A glutamate on a helix, immediately following a tyrosine and a leucine, was the most distinctive residue of this site on the cyanobacterial nitrogen regulatory protein PII. The binder was a nanobody, numbered here sequentially along its chain rather than by an antibody scheme.

Target sequence: MLQPVKKVEIIVSYLEVPAVLKILKKNSIRGYTVINNVSGSGEHGYSGDDLITNSYIMIICTDLEMAEKLSNAMQPLLKKLGGIFIITDAQWIAH

Starting nanobody: QVQLQESGGGLVQAGGSLRLSCAASGNTSGIKIMGWYRQAPGKEREFVAAITLVGSTDYADSVKGRFTISRDNAKNTVYLQMNSLKPEDTAVYYCASLRSGYWGQGTQVTVSS

This is the structural model for those sequences.
């Protein structure tokens, strides 16, 4: 059975992953996926410089309220250090 | 528009300690990640440590437990405390503002056996 959820995707420098995971834990979010060694380009650093790589973090939130709570908790970090935070409508297989 | 100046290098006996400093000046508002790199003669420059504005850190495996990076945001200064120094730590140490592309001129650390 498919159920609607909010997919949250976060891209930050690899150095910020522990801080993001601490925010997730503080907000009672226990499920997430981390992909390390992500390359990319943006306003936050050099294009093609592999000395500081990014990490991708995906979280499934059961509703918009949870996703917005996480967004608010992430804003100070993103404002200081940059990065991406996206909320997308999705469906997942409930089991 | 950013100048990075290292200090605190020198000659020290194996097992000793040194504290490196890196002072940033100029338009420092865009400095978010600071790091230390080192280059020994005949070797490639290697990562030593990095720290972000919010205090997140990373270290090369070869220095974990011996070196500590820290920063004083009010002074725009980053420090590298180096303990239990080994002859293999002998190198020129460079301060860098990562992703913004600024580098210091380097400070020599020499560890004698």
């Amino acid at each position: 059975m498919l159920q609607p959820v909010k997919k949250v995707e976060i891209i930050v420098s690899y150095l910020e992953v522990p801080a993001v995971l601490k925010i997730l834990k503080k907000n009672s979010i226990r499920g997430y996926t981390v992909i390390n060694n992500v390359s990319g380009s943006g306003e936050h650093g050099y294009s093609g410089d592999d000395l500081i790589t990014n990490s991708y973090i995906m979280i499934i939130c059961t509703d918009l309220e949870m996703a917005e709570k996480l967004s608010n908790a992430m804003q100070p970090l993103l404002k200081k250090l940059g990065g991406i935070f996206i909320i997308t409508d999705a469906q997942w297989i409930a089991h | 528009q950013v100048q990075l100046q290292e200090s605190g290098g020198g000659l020290v006996q194996a097992g000793g300690s040194l504290r490196l400093s890196c002072a940033a000046s100029g338009n420092t508002s865009g400095i978010k990640i600071m790091g230390w790199y080192r280059q020994a003669p005949g070797k490639e420059r290697e990562f030593v440590a990095a720290i972000t504005l919010v205090g997140s850190t990373d270290y090369a495996d070869s220095v974990k437990g011996r070196f500590t990076i820290s920063r004083d945001n009010a002074k725009n200064t980053v420090y590298l405390q180096m303990n239990s120094l080994k002859p293999e730590d002998t190198a020129v140490y460079y301060c860098a503002s990562l992703r913004s592309g600024y580098w210091g001129q380097g400070t020599q650390v020499t560890v004698s056996s």

The glutamate was the target's E16. It lay in the helical part of the site with Y14, L15, K80 and L81, and the nanobody met this region largely through CDR2. CDR3 reached the target's loop residue I52 and strand residue N54, while the nanobody's framework Y37 rested on the target's L51.

All structures were modelled, and every statement about binding is a prediction drawn from scoring those models, not a measurement. At each step a script edited the best design so far, called the baseline, and the variant was compared with it.

## Step 1: S56K

The nanobody's S56, in CDR2, formed a hydrogen bond with the target's E16. Replacing it with lysine made the modelled interaction far weaker, and the edit was discarded.

The variant had no reliable pose, so there were no new contacts to inspect. Lysine near glutamate looks attractive on paper, but the long side chain may not have fitted where serine sat.

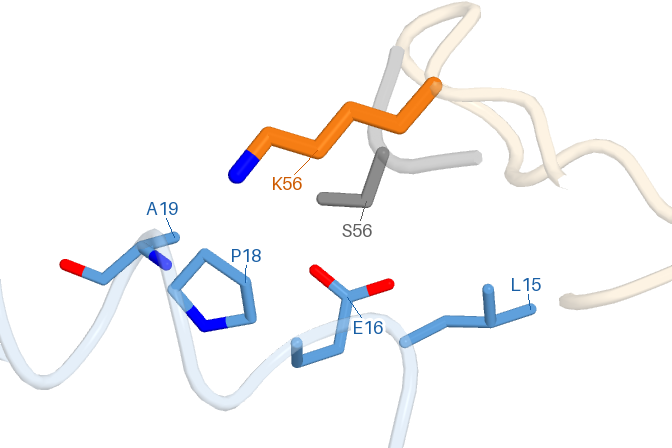
S56K near the target's L15, E16, P18 and A19, with the old side chain gray, the new one orange and target residues blue. Dashes in these pictures mark polar contacts in a single prediction; the text counts only contacts that most of the models share.

## Step 2: V54K

V54, also in CDR2, lay against the target's K80 and L81. With lysine there, the design ranked far lower, leaving the baseline unchanged.

Again the model could not place the nanobody with confidence. A plausible reason is that the edit exchanged a compact hydrophobic group for a positive charge next to the target's own lysine.

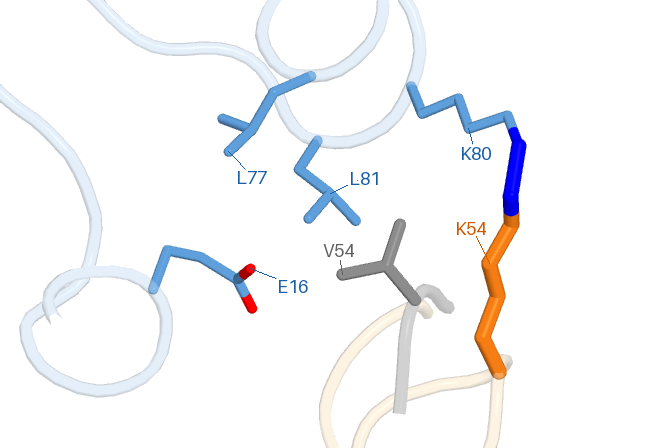
V54K among the target's E16, L77, K80 and L81.

## Step 3: A50G

This edit removed the methyl group with which A50, in CDR2, touched the target's L15. Predicted affinity was about the same, and alanine stayed.

G50 had no lasting contact with the target, and the nanobody's I33 shifted from L15 to the target's I52. In CDR3, L98 gained a backbone hydrogen bond to the target's L51, and R99 a salt bridge to its D50. These gains may have offset the lost packing.

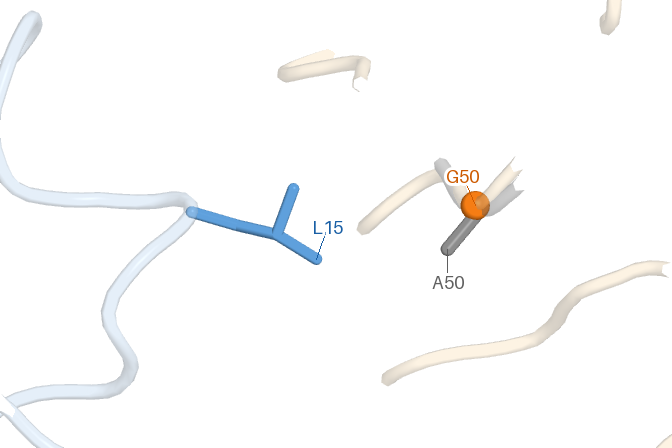
A50G beside the target's L15.

## Step 4: S56G

S56, with its hydrogen bond to the target's E16, was changed to glycine. The variant ranked level with the baseline and was not adopted.

G56 only grazed the target's L15, so the hydrogen bond appeared dispensable. Read alongside step 1, this suggested that the trouble with lysine was the bulk or charge it added.

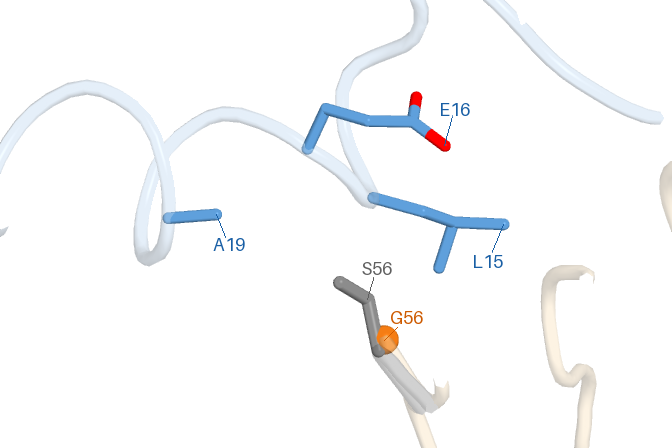
S56G with the target's L15, E16 and A19.

## Step 5: V54T and D58N

Two CDR2 residues changed together: V54, which contacted the target's K80 and L81, and D58, which rested on the target's Y14 and hydrogen-bonded to it. The pair was far inferior by the score and was dropped.

No dependable pose emerged. Both edits roughly preserved shape, but threonine made a hydrophobic contact more polar, and asparagine removed a charge that can strengthen a hydrogen bond from tyrosine. Either could have been responsible.

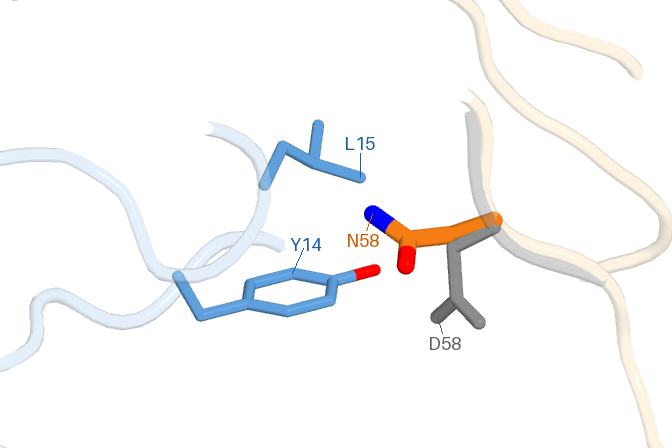
D58N by the target's Y14 and L15, with the variant laid onto the earlier design's pose.

## Step 6: R99K

R99, in CDR3, touched the target's G45 and I52 and made hydrogen bonds to the I52 backbone and to N54. Substituting lysine left the modelled interaction essentially unchanged, so arginine remained.

K99 kept only the packing against I52, and the nanobody's A50 lost touch with the target's L15. A long, positively charged side chain may have been enough here, even without arginine's hydrogen bonds.

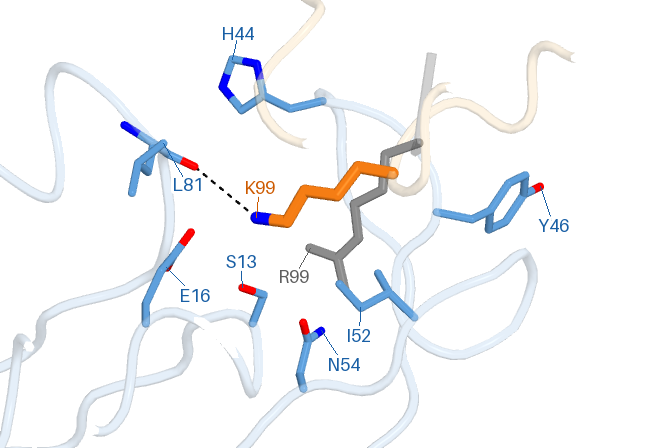
R99K with target residues including Y46, I52 and N54.

## Step 7: L98M

The neighbouring L98, which leaned on the target's I52, became methionine. This design ranked higher and became the baseline.

M98 reached both L51 and I52 of the target, and the nanobody's I33 also picked up a contact with I52. Methionine is hydrophobic like leucine but unbranched and more flexible, which probably let it spread across both loop residues.

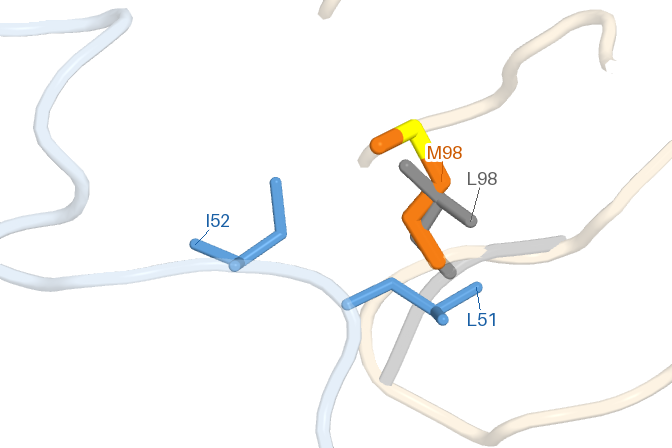
L98M against the target's L51 and I52.

## Step 8: T52D and V54I

In CDR2, T52 packed against the target's L15 and L81 and hydrogen-bonded to E16, while V54 contacted K80 and L81. With aspartate and isoleucine in their places, predicted affinity was higher, and both edits were carried forward.

D52 and I54 each lay against L81, but D52 also put a negative charge close to E16, which would ordinarily be unfavorable. The larger isoleucine may have fitted the hydrophobic surface better. The contacts did not clearly explain the gain, however, and neither edit could be credited alone.

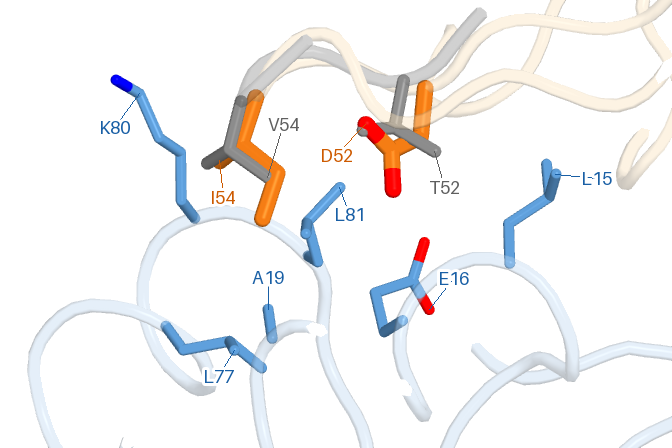
T52D and V54I near target residues including L15, E16, K80 and L81.

## Step 9: R99V and G101D

In the new baseline, R99 touched the target's Y46 and I52 and hydrogen-bonded to N54, whereas G101, also in CDR3, had no consistent contact. Changing them to valine and aspartate produced a design that ranked far worse, and neither edit was kept.

Its pose was too uncertain to interpret. Valine lacks arginine's reach and charge, and aspartate added a negative charge near a target loop bearing D49 and D50. Either change, or both, may have hurt.

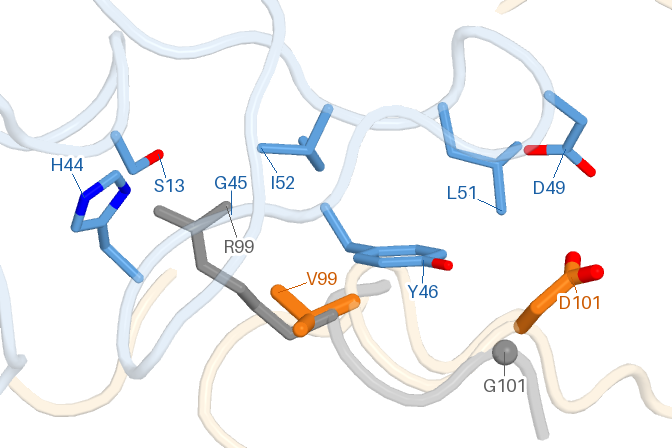
R99V and G101D with target residues including Y46, D49, L51 and I52.

## Step 10: S29R

S29, in CDR1, had no persistent contact with the target. Arginine in its place made little difference to the score, and the baseline stood.

R29 did not engage the target either. The position apparently lay too far from the interface for added length or charge to matter.

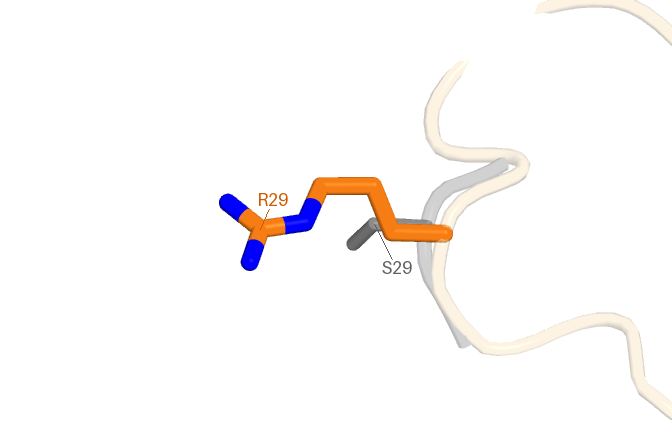
S29R, with no target residue close enough to be drawn.

## Step 11: R99N

Here R99 alone was changed, putting asparagine in place of the residue that met the target's Y46, I52 and N54. The modelled interaction got weaker, so arginine was retained.

N99 merely brushed I52, and the nanobody's D52 lost its packing against the target's L81. Since lysine had been tolerated earlier, the likely requirement was length, positive charge or both. Asparagine can form hydrogen bonds but supplies neither.

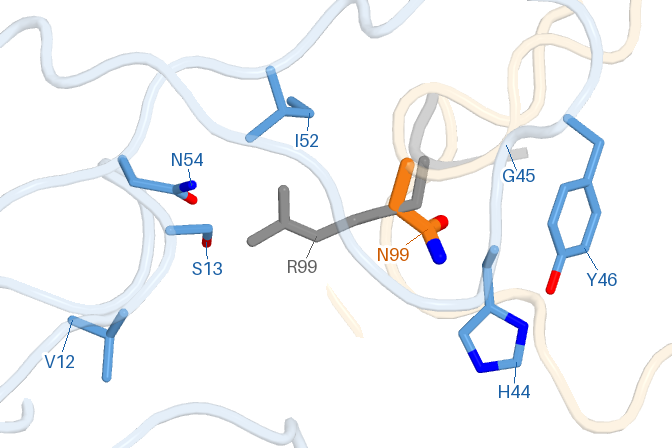
R99N among target residues including Y46, I52 and N54.

## Step 12: I51K

The nanobody's I51, in CDR2, made only glancing contact with the target's L15. The lysine variant ranked about equally and was not taken forward.

K51 had no stable target contact. Elsewhere, the nanobody's I54 reached the target's L77, S56 hydrogen-bonded to the L15 backbone, and G101 formed a backbone hydrogen bond with D49. Extra contacts in a model evidently did not guarantee a better rank.

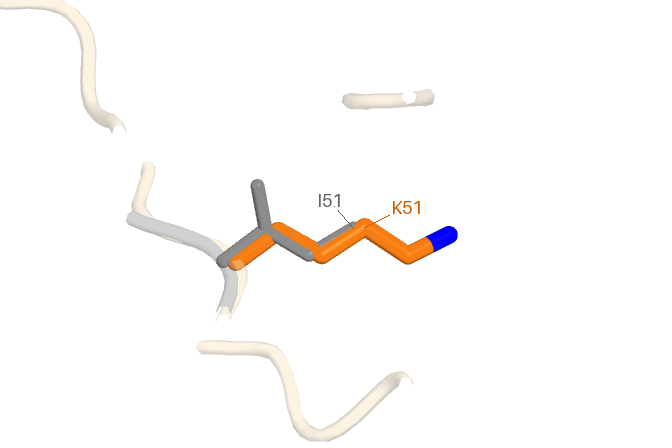
I51K, with no target residue near enough to appear.

## Step 13: L53W and D58I

L53, in CDR2, rested against the target's K80 and L81, and D58 packed and hydrogen-bonded with its Y14. When they became tryptophan and isoleucine, predicted affinity was far lower, and the pair was rejected.

The model found no convincing placement. Tryptophan may have crowded the helix, and isoleucine could not hydrogen-bond to Y14. As in step 5, a steep fall accompanied the loss of D58, but on both occasions a second edit clouded the cause.

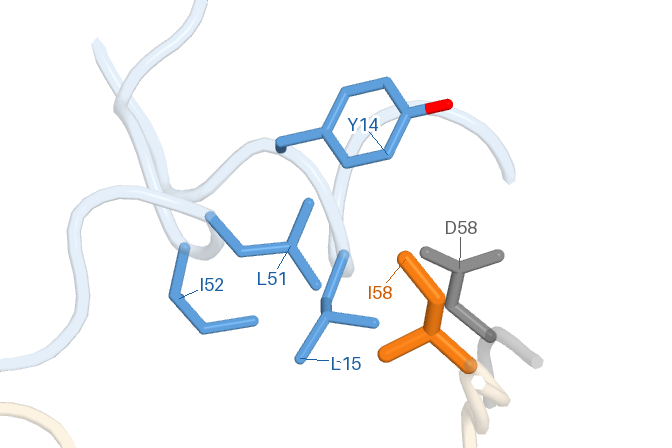
D58I with the target's Y14, L15, L51 and I52.

## Step 14: G30Y and S100G

Neither G30 in CDR1 nor S100 in CDR3 had a regular contact with the target. The design with tyrosine and glycine at these positions was superior by the score and became the baseline.

Y30 still made no lasting contact, but the backbone of G100 hydrogen-bonded to the target's D50. The nanobody's I33 lost its contact with the target's L15. Glycine permits backbone angles that other residues disfavor and may have helped CDR3 meet the loop, although an indirect contribution from Y30 could not be excluded.

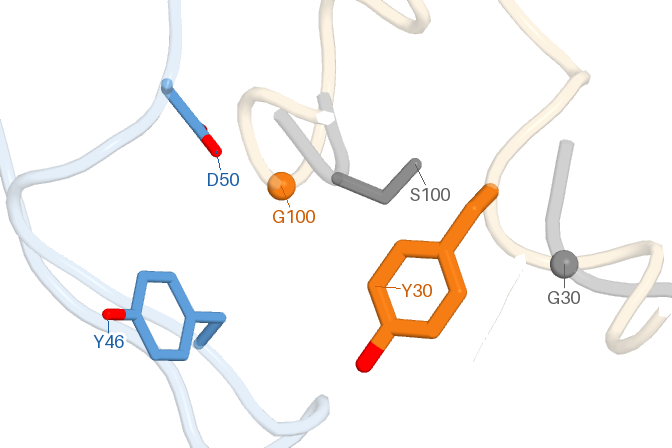
S100G and G30Y, with the target's Y46 and D50.

## Step 15: D52A

The nanobody's D52 now lay against the target's E16 and L81, its negative charge still close to the glutamate's. Trimmed to alanine, the design ranked far lower, so aspartate stayed.

A52 touched the target's L15 instead, and the nanobody's K32 and S56 gained hydrogen bonds to the backbones of the target's K80 and L15, respectively. Neither these bonds nor the removal of like charges made up the difference. Aspartate may have mattered for its packing or for shaping CDR2, but the contacts did not explain so large a fall.

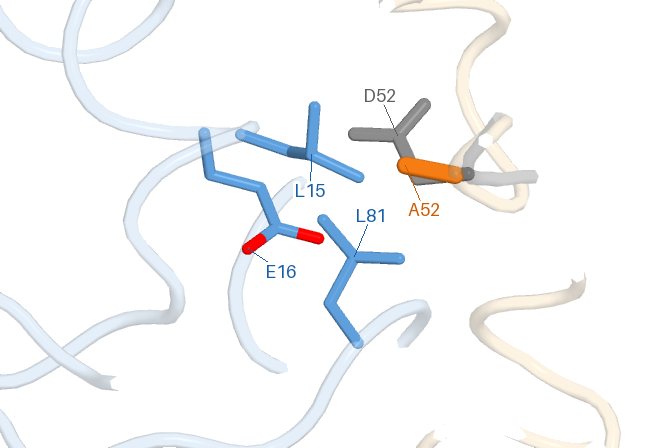
D52A beside the target's L15, E16 and L81.

## Step 16: D52K and G100N

D52, against the target's E16 and L81, became lysine, and G100, whose backbone bonded to the target's D50, became asparagine. The modelled interaction was much weaker, and the baseline was kept.

No trustworthy pose was obtained, even though lysine could in principle pair with E16. Losing aspartate may have been enough, as step 15 suggested, but asparagine could also have disturbed the CDR3 backbone.

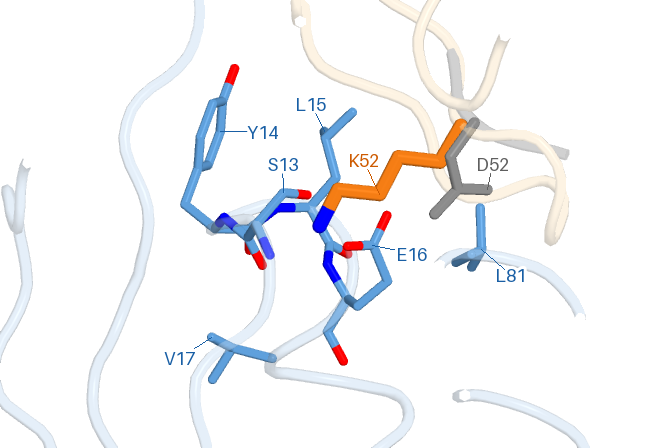
D52K near target residues including L15, E16 and L81, with the variant laid onto the earlier design's pose.

## Step 17: I51F and T57K

The CDR2 residues I51 and T57 each only skimmed the target's L15. Replacing them with phenylalanine and lysine gave a variant that ranked much worse and was set aside.

The nanobody could not be placed reliably, and losing such light contacts would hardly explain that. Position 51 had accepted lysine, so perhaps the rigid ring disturbed CDR2, or perhaps K57 was the problem.

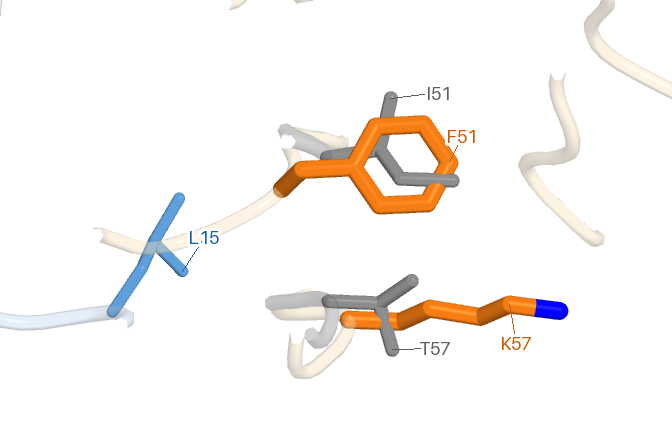
I51F and T57K by the target's L15, with the variant laid onto the earlier design's pose.

## Step 18: I33Y and R99Y

I33, in CDR1, packed against the target's I52. R99 did too, while also forming a salt bridge with the target's D50 and a hydrogen bond with N54. With tyrosine at both positions, the design was far inferior by the score, and the edits were dropped.

The model settled on no credible pose. Two aromatic rings may have crowded the space around I52, and tyrosine could not replace the salt bridge. Their separate effects remained unknown.

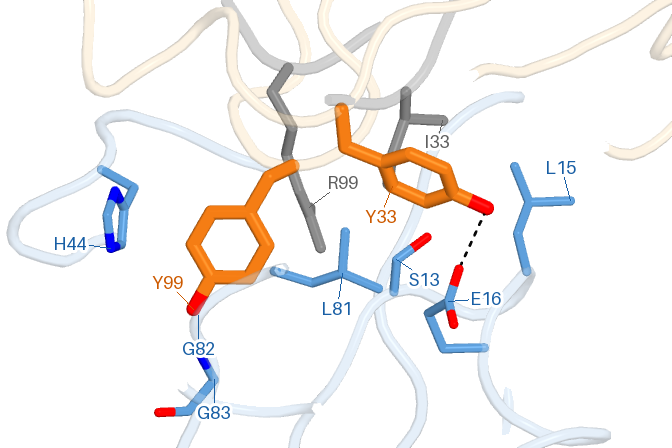
R99Y and I33Y with target residues including L15, E16, H44 and L81.

## The best design and what the target wants

The best design came from step 14 and carried G30Y, T52D, V54I, L98M and S100G. It ranked far higher than the starting nanobody, and its predicted interface was moderately confident.

Final nanobody: QVQLQESGGGLVQAGGSLRLSCAASGNTSYIKIMGWYRQAPGKEREFVAAIDLIGSTDYADSVKGRFTISRDNAKNTVYLQMNSLKPEDTAVYYCASMRGGYWGQGTQVTVSS

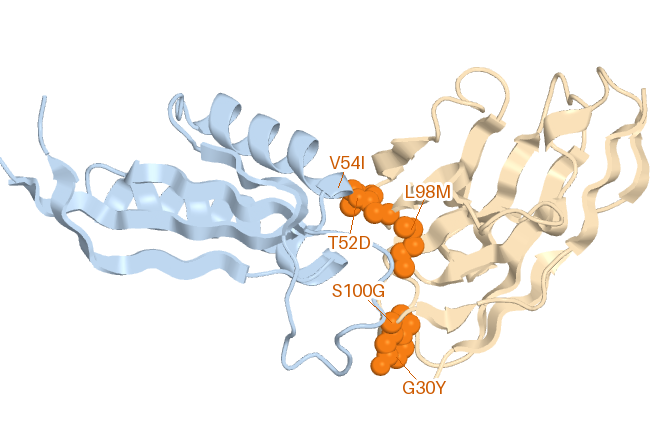
The whole final complex, with the target pale blue, the binder pale orange and side chains that differ from the start as orange spheres.

Along the target's loop, the predictions favored hydrophobic cover for L51 and I52. Methionine at nanobody position 98 supplied it, supported by I33 and the framework residues Y37 and W103. They also favored a long, positively charged residue at 99, where arginine reached the target's D50 and N54. Glycine at 100 offered a backbone hydrogen bond to D50, though its benefit was seen only together with Y30.

On the helical side, the predictions favored aliphatic residues at nanobody positions 53 and 54, which joined K32 in covering the target's K80 and L81. They strongly preferred aspartate to alanine at 52, despite its closeness to E16. Small residues sufficed at 50 and 56 beside the target's L15, and keeping D58 against Y14 looked prudent.

The predictions argued against lysine at 54 or 56 and against shortening 99 to asparagine. Aromatic rings at 33, 51, 53 or 99 also fared poorly, though only ever in paired edits. Adding positive charge to CDR2 never improved the ranking, however inviting the target's E16 looked.